# Side-chain changes in a nanobody against a ribbon-helix-helix protein

A phenylalanine on a helix is the landmark of this site on the target, a ribbon-helix-helix domain-containing protein from Alphaproteobacteria. It belongs to a hydrophobic patch bordered by a short loop and several polar side chains. The binder is a 120-residue nanobody (VHH).

Target sequence: MLNLDDAKLEKHSVTIAGHRTSISLEKGFWRHLRRLAKEQDLSMNELVRLIDEARTGSLSGALRAFVLQSLEKAQ

Starting binder sequence: EVQLVESGGGLVQPGGSLTLSCAASGSIRKFFVMAWYRQAPGKKRELVAEIEIIGSTDYMDSVKGRFTISRDNAKNSVYLQMNSLRAEDTAVYYCAAQYLTYGYLSFPHWGQGTLVTVSS

A model of the two together, with the target as the first chain:
């Protein structure tokens, strides 16, 4: 049986450069973003800001790509 | 147009130290990954160290404990502190940088290289 709870969209507010921004990502992506932030001793706001500075597409897309790249590298 | 310019190479004795620097210009965004590669004569170019924008690092086994990669996101710059240098570290060192493009790392931007020679 597939557990599809990780596919549920969750909307979270983050602060980037003093501005509150809402981001919708699937629950599984939020879980990995929290893990990755903890590994680098970063807040969620700091992690999101850093990815925002490096992206060449949407912020949501860049955050998903970041998680995917990190999971592939861990293999 | 993005340009990466390395500096800090030179001649050094075994056991010595060098710091390599790479400054980016013409980039409108920060790089997701910055890295140092090296190529010795007759050898393939190899990844020495890389650093992601969040600070995560990775090193080739032969340089672990001797080399330290760091970056300055504000300056869009990357550095390689090389300690306890050995003759086998002699190579041209290249800076590389990539953006995070929707599911992929971008095609790498490369610098022109800086020569490091470790010799008595």
């Amino acid at each position: 049986m597939l557990n599809l709870d990780d596919a549920k969209l969750e909307k979270h507010s983050v602060t980037i450069a003093g501005h509150r921004t809402s981001i919708s990502l699937e629950k599984g992506f939020w879980r990995h973003l929290r893990r990755l932030a903890k590994e680098q001793d970063l807040s969620m706001n700091e992690l999101v800001r850093l990815i925002d500075e490096a992206r060449t597409g949407s912020l949501s897309g860049a955050l998903r790509a970041f998680v995917l790249q990190s999971l592939e590298k861990a293999q | 147009e993005v340009q990466l310019v390395e500096s800090g190479g030179g001649l050094v004795q075994p056991g010595g130290s060098l710091t390599l620097s790479c400054a980016a210009s013409g980039s409108i965004r920060k790089f997701f990954v910055m890295a140092w590669y090296r190529q010795a004569p007759g050898k393939k170019r190899e990844l020495v160290a890389e650093i992601e924008i969040i600070g995560s690092t990775d090193y080739m086994d032969s340089v672990k404990g001797r080399f330290t990669i760091s970056r300055d996101n504000a300056k869009n710059s990357v550095y390689l502190q090389m300690n306890s240098l050995r003759a086998e570290d002699t190579a041209v060192y290249y800076c590389a940088a990539q953006y995070l493009t929707y599911g992929y790392l971008s095609f790498p931007h490369w610098g022109q290289g800086t020569l490091v020679t470790v010799s008595s």

All structures and binding outcomes here come from computation rather than measurement. Residues are numbered sequentially along each chain, not by an antibody scheme.

At the start, all three binding loops reach the target's Phe66, through Phe32 in CDR1, Ile54 in CDR2 and Leu100 in CDR3. CDR1 and CDR3 also hydrogen-bond to the target's stretch from Glu53 to Thr56, while the binder's Glu50 and Glu52 pair with the target's Lys73. Each variant is made from, and compared with, the best design so far, called the working design.

Variant 1. The predicted effect of G55K on binding, judged against the starting design, is a reduction. The binder's Gly55, in CDR2, only grazes the target's Gln40, and with lysine there the complex cannot be modelled reliably. Glycine allows backbone shapes that other residues resist, so the loop may need that freedom. Gly55 stays.

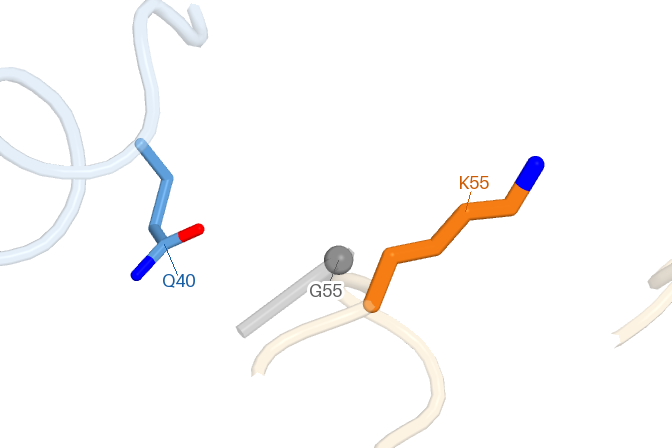
G55K is shown beside the target's Gln40, with the old residue in gray, the new side chain in orange and the target in blue. Only one of the repeated predictions is pictured each time, with dashes for its possible hydrogen bonds; the text counts only contacts that most of the models share.

Variant 2. Swapping in T101R is expected to leave the nanobody a weaker binder. Thr101, in CDR3, hydrogen-bonds to the target's Thr56, whereas the arginine variant has no dependable placement. A long, charged side chain may be hard to accommodate beside the target's loop, though no contacts are available to confirm this. The threonine is kept.

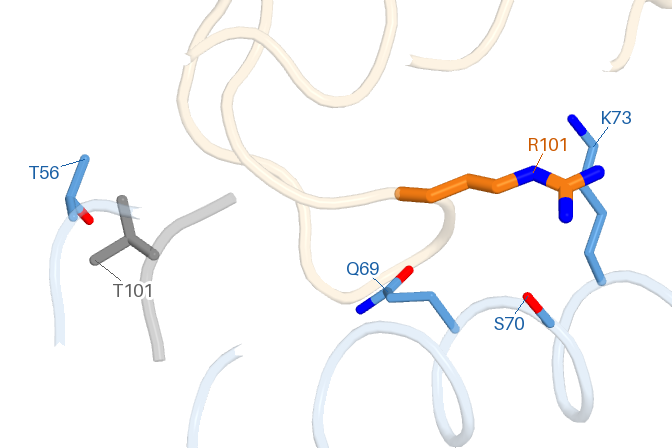
T101R, laid onto the earlier design's pose, is shown with the target's Thr56, Gln69, Ser70 and Lys73.

Variant 3. If the binder undergoes L100V, its complex with the target is predicted to form less readily. Leu100, in CDR3, rests against the target's Ala62, Ala65 and Phe66 while its backbone bonds to Thr56. With valine, the binding arrangement becomes uncertain. Valine is also hydrophobic, but it is shorter and probably cannot reach the helix from the same backbone position. Leucine remains.

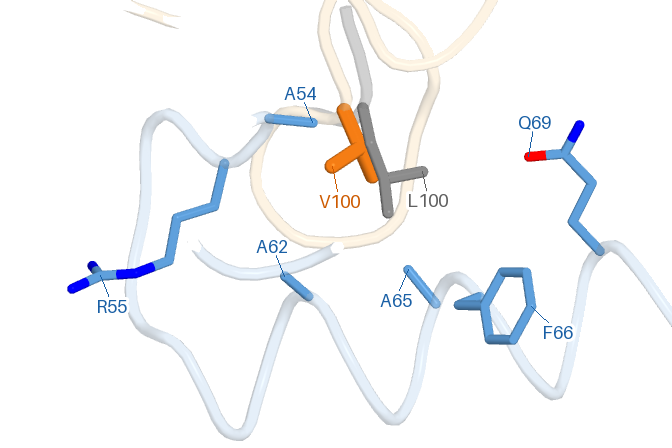
L100V is shown among target residues including Ala62, Ala65 and Phe66.

Variant 4. Introduced into this binder, Y102D is a predicted improvement for binding. Tyr102, in CDR3, has no lasting contact with the target. Aspartate settles against the target's Gly57 and Gly61 and hydrogen-bonds to the backbone of Ser58. Glycines leave the main chain exposed, which plausibly suits a short hydrogen-bond acceptor. In exchange, the binder's Phe32 loses touch with the target's Ala54, and the target's Thr56 loses its bond to Thr101 and part of its bonding to the Leu100 backbone. Y102D enters the working design.

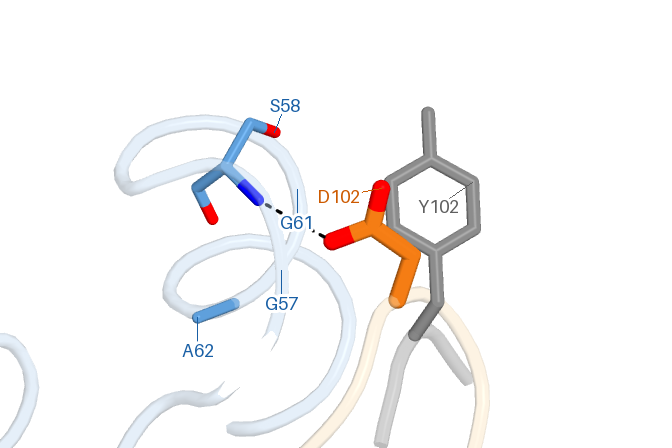
Y102D is shown with the target's Gly57, Ser58, Gly61 and Ala62.

Variant 5. For R29N+G55Y, predicted binding is sharply down. Arg29, in CDR1, lies against the target's Arg55 and bonds to its backbone despite their like charges, while the binder's Gly55 sits near the target's Gln40. The variant yields no trustworthy complex. Asparagine may lack the reach of arginine, and tyrosine may strain CDR2, but the two effects cannot be separated. Neither mutation is kept.

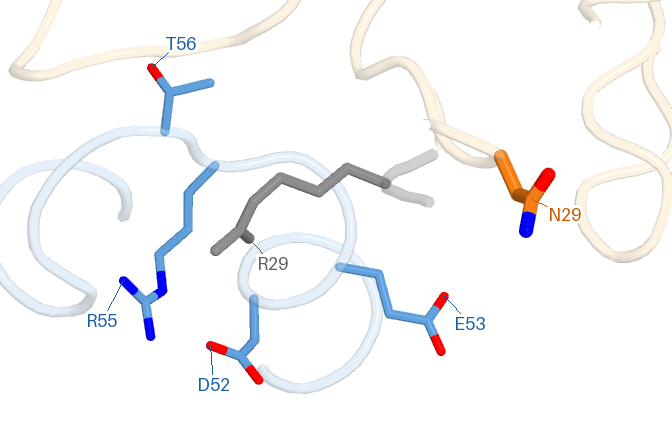
R29N, laid onto the earlier design's pose, is shown with the target's Asp52, Glu53, Arg55 and Thr56.

Variant 6. The computed effect of R29S+F32I on binding is a large reduction. Both positions lie in CDR1, where Arg29 engages the target's Arg55 and Phe32 presses on its Ile51 and Phe66. The mutated binder cannot be placed with confidence. Shortening the arginine, removing the aromatic ring or both could be responsible, and the working design is unchanged.

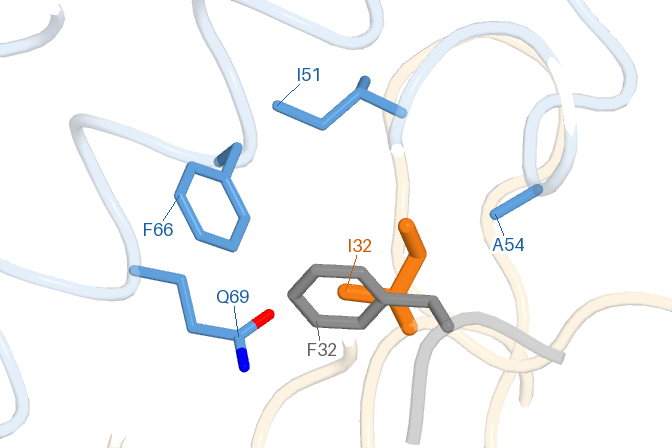
F32I is shown with the target's Ile51, Ala54, Phe66 and Gln69.

Variant 7. Swapping in Y104G is predicted to make the nanobody a much stronger binder. Tyr104, in CDR3, only brushes the target's Ala65 and Gln69, and glycine keeps just a faint contact with Ala65. These contacts do not explain so large a gain. Removing the ring or freeing the backbone may help the rest of CDR3 seat itself. The working design now carries Y102D+Y104G.

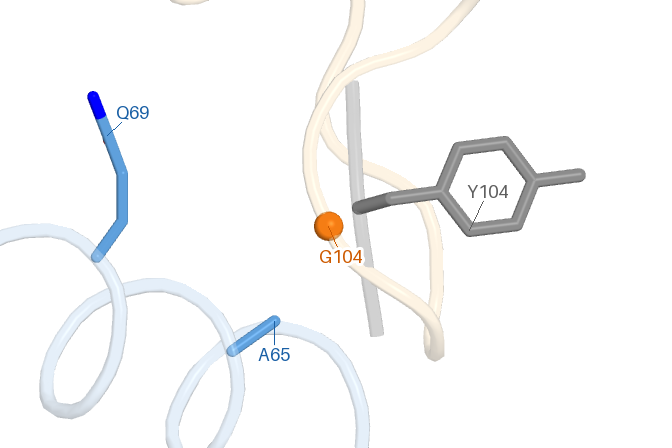
Y104G is shown beside the target's Ala65 and Gln69.

Variant 8. With K30P, the complex is expected to form less readily. Lys30, in CDR1, leans on the target's Glu53, and their backbones share a hydrogen bond. Proline keeps the packing but loses the bond, and the neighbouring Arg29 loses contact with the target's Ala54. Proline has no amide hydrogen and restricts the backbone, either of which could upset this pairing. Lysine stays.

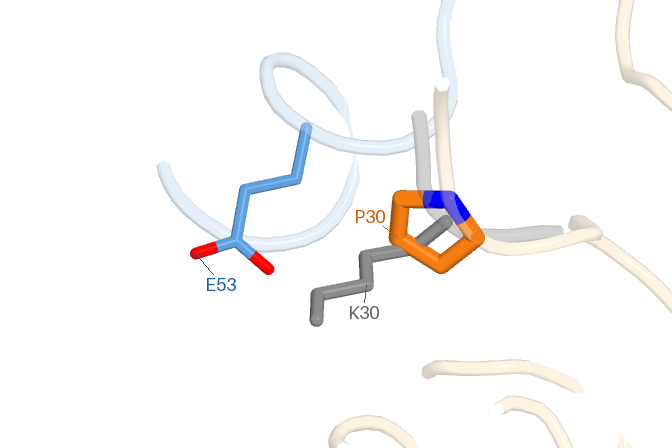
K30P is shown beside the target's Glu53.

Variant 9. Introduced together, E52W+I54V are a modelled improvement for binding. In CDR2, Glu52 gives up its salt bridge to the target's Lys73, and tryptophan spreads across Phe66, Gln69, Ser70 and Lys73. At binder position 54, isoleucine touches the target's Gln40, Leu42, Leu50 and Phe66, whereas valine touches Leu47, Leu50 and Phe66. A broad ring covering the helix and a compact side chain in the hydrophobic patch are both plausible gains, so neither can take the credit alone. Both join the working design.

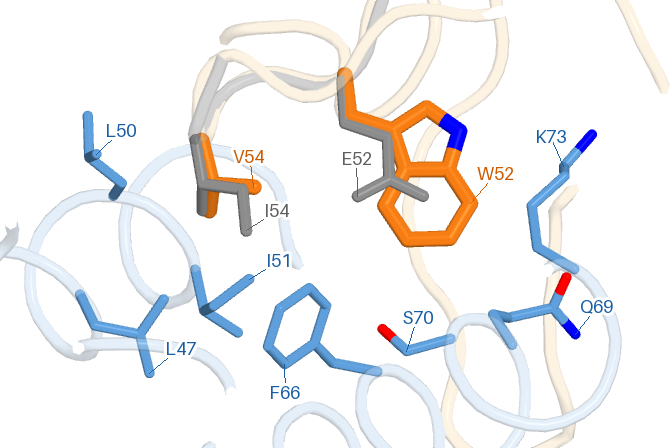
E52W+I54V is shown with target residues including Leu47, Leu50, Phe66, Gln69, Ser70 and Lys73.

Variant 10. For V54F, computed binding is far down. Phenylalanine keeps this CDR2 position's contacts with the target's Leu47, Leu50 and Phe66 and adds Gln40, Leu42 and Ile51. However, the binder's Phe32 and Leu100 both lose the target's Ile51, and Arg29 loses its contact with Ala54. The ring seems to wedge in at the expense of the other loops, a reminder to look beyond the mutated residue when judging contacts. Valine is retained.

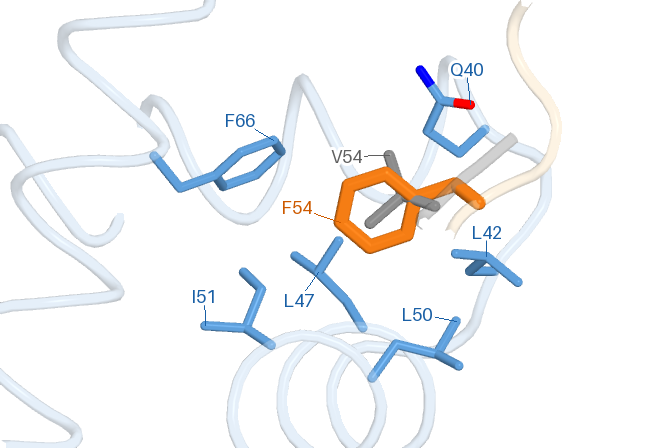
V54F is shown with the target's Gln40, Leu42, Leu47, Leu50, Ile51 and Phe66.

Variant 11. Judged against the working design, the predicted effect of I53L on binding is a reduction. Ile53, in CDR2, rests on the target's Leu50, and so does leucine, so the contacts leave the result unexplained. Isoleucine branches closer to the backbone and may give a better local fit. It stays in place.

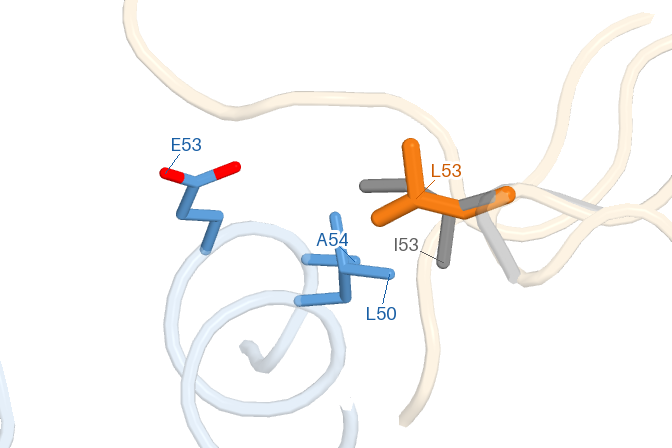
I53L is shown with the target's Leu50, Glu53 and Ala54.

Variant 12. Swapping in D102T is expected to leave the nanobody about as good a binder. Threonine at this CDR3 position still sits against the target's Gly57 and Gly61, but lacks the hydrogen bond to Ser58. The advantage of aspartate over tyrosine may therefore owe more to compact size than to that bond or to charge. The working design keeps Asp102.

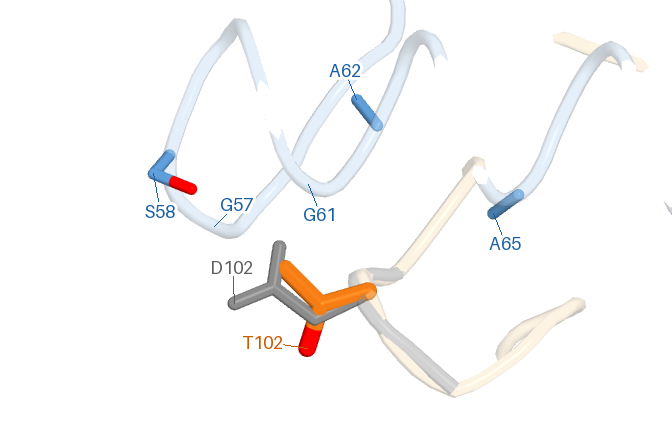
D102T is shown with the target's Gly57, Ser58, Gly61, Ala62 and Ala65.

Variant 13. If the binder undergoes K30S, the complex is predicted to form about as readily. Serine preserves both the packing and the backbone bond between CDR1 and the target's Glu53. The binder's Arg29 again loses the target's Ala54, here without evident cost. The setback with proline thus probably arises in the backbone, with the lysine side chain contributing little. Lys30 remains.

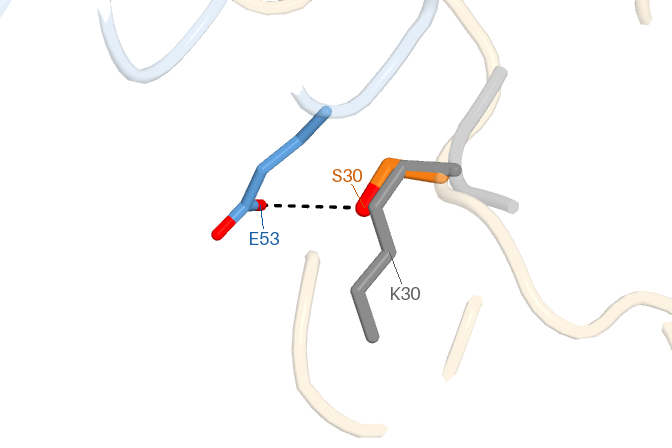
K30S is shown beside the target's Glu53.

Variant 14. Introduced into this binder, L100Y is a large predicted setback. In the working design, Leu100 nestles among the target's Ile51, Ala62, Ala65 and Phe66 and pairs its backbone with those of Ala54 and Thr56. Tyrosine keeps the backbone pairing but loses Ile51 and Phe66, and the binder's Asp102 comes away from the target's Gly61. Taken with the valine result, this suggests a hydrophobic recess closely matched to leucine, which is kept.

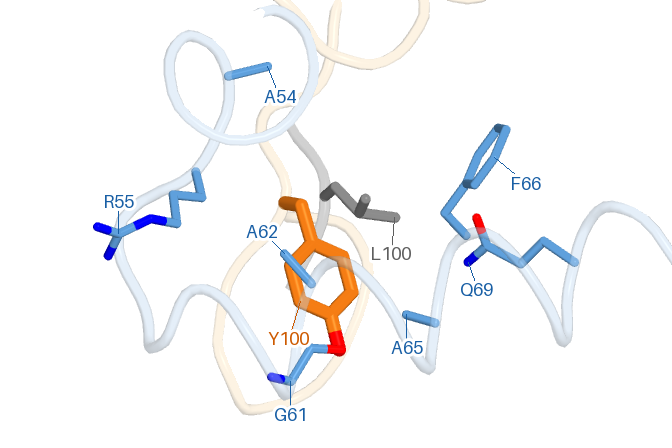
L100Y is shown among target residues including Gly61, Ala62, Ala65 and Phe66.

Variant 15. For V54L+L100F, expected binding is steeply down. The binder's Val54 and Leu100 approach the target's Phe66 from CDR2 and CDR3, and enlarging both leaves no reliable model of the complex. Crowding is a reasonable guess, although this pair alone cannot show which mutation causes it. Neither is carried forward.

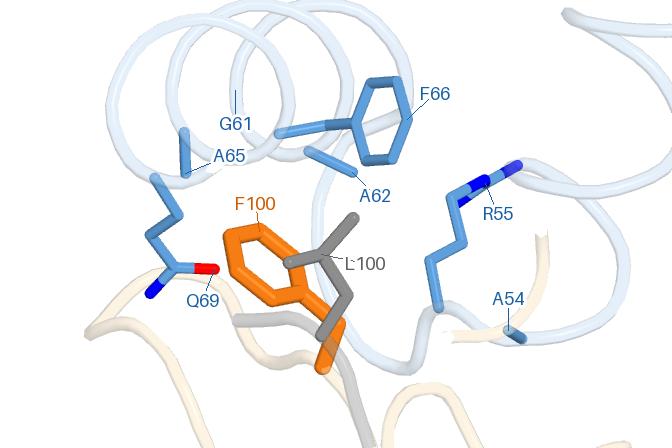
L100F is shown among target residues including Ala54, Ala62, Ala65 and Phe66.

Variant 16. The modelled effect of E50Q on binding is roughly neutral. Glu50, in CDR2, forms a salt bridge with the target's Lys73, while uncharged glutamine makes no persistent contact. The binder's Asp58 takes up a salt bridge to that lysine instead, which may offset the loss. The working design retains Glu50.

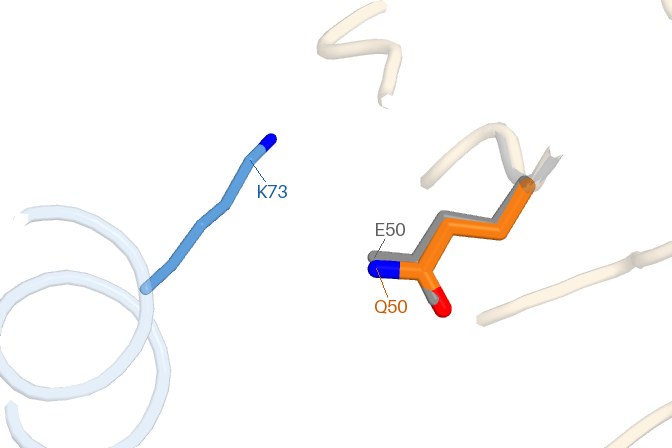
E50Q is shown beside the target's Lys73.

Variant 17. Swapping in R29Y is predicted to leave a weaker binder. Arg29 runs from CDR1 along the target's Ala54, Arg55 and Thr56 and hydrogen-bonds to the Arg55 backbone. Tyrosine still touches Arg55 and Thr56 but loses both the bond and Ala54. A long, flexible hydrogen-bond donor apparently follows this loop better than a rigid ring, and arginine stays.

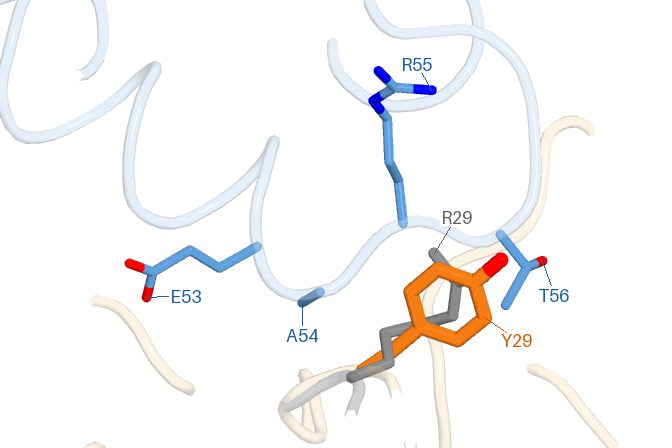
R29Y is shown with the target's Glu53, Ala54, Arg55 and Thr56.

Variant 18. With V54L alone, the complex is expected to form far less readily. The binder's Val54 fits against the target's Leu47, Leu50 and Phe66, but leucine gives no credible placement. Since the equally large isoleucine is accommodated in earlier designs, shape probably matters: valine and isoleucine branch at the first side-chain carbon, whereas leucine and phenylalanine carry their bulk farther out. V54L could also account for variant 15, leaving the effect of L100F unresolved. Valine is kept.

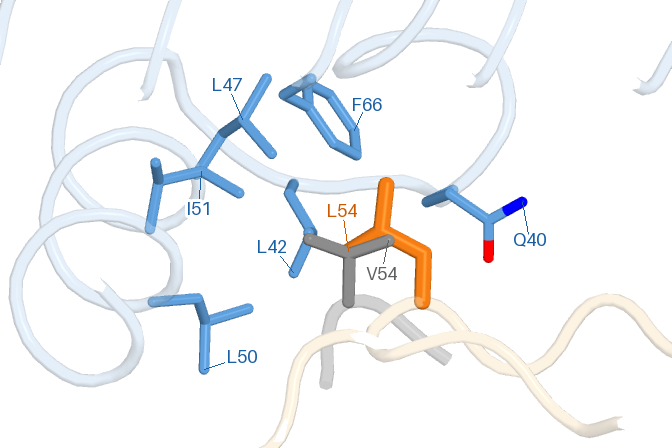
V54L is shown with the target's Gln40, Leu42, Leu47, Leu50, Ile51 and Phe66.

The best design overall is variant 9, which carries E52W+I54V+Y102D+Y104G. Its predicted binding is far better than that of the start, and its interface is modelled with confidence.

Final binder sequence: EVQLVESGGGLVQPGGSLTLSCAASGSIRKFFVMAWYRQAPGKKRELVAEIWIVGSTDYMDSVKGRFTISRDNAKNSVYLQMNSLRAEDTAVYYCAAQYLTDGGLSFPHWGQGTLVTVSS

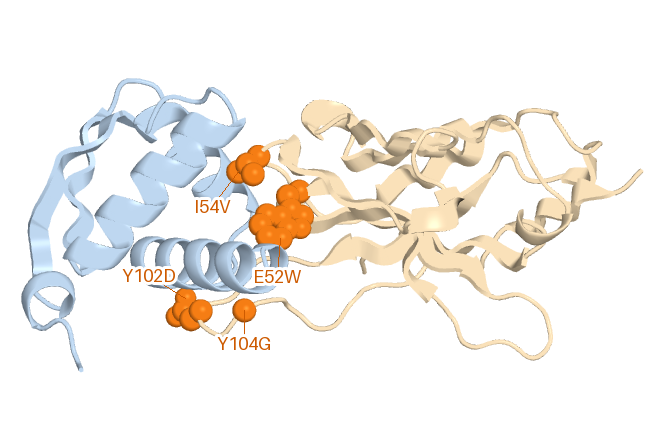
The whole final complex is shown with the target in pale blue, the binder in pale orange and the side chains that differ from the start as orange spheres.

Against this target, the predictions favor closely fitted hydrophobic side chains around Phe66 and the nearby Leu47, Leu50 and Ile51. On the binder, that means leucine at 100, isoleucine at 53, and valine at 54 together with tryptophan at 52. The binder's Phe32 shares this patch, though it is never changed alone.

Along the target's stretch from Glu53 to Gly61, they favor arginine at binder position 29, a residue that preserves backbone pairing at 30, and a compact polar side chain such as aspartate or threonine at 102. Nearby, glycine is strongly preferred to tyrosine at 104. The target's Lys73 can find an acidic partner in either Glu50 or Asp58 of the binder.

The predictions weigh most heavily against leucine or phenylalanine at binder position 54 and tyrosine at 100. They also disfavor valine at 100, leucine at 53, proline at 30, tyrosine at 29, and long, positively charged replacements for Gly55 or Thr101.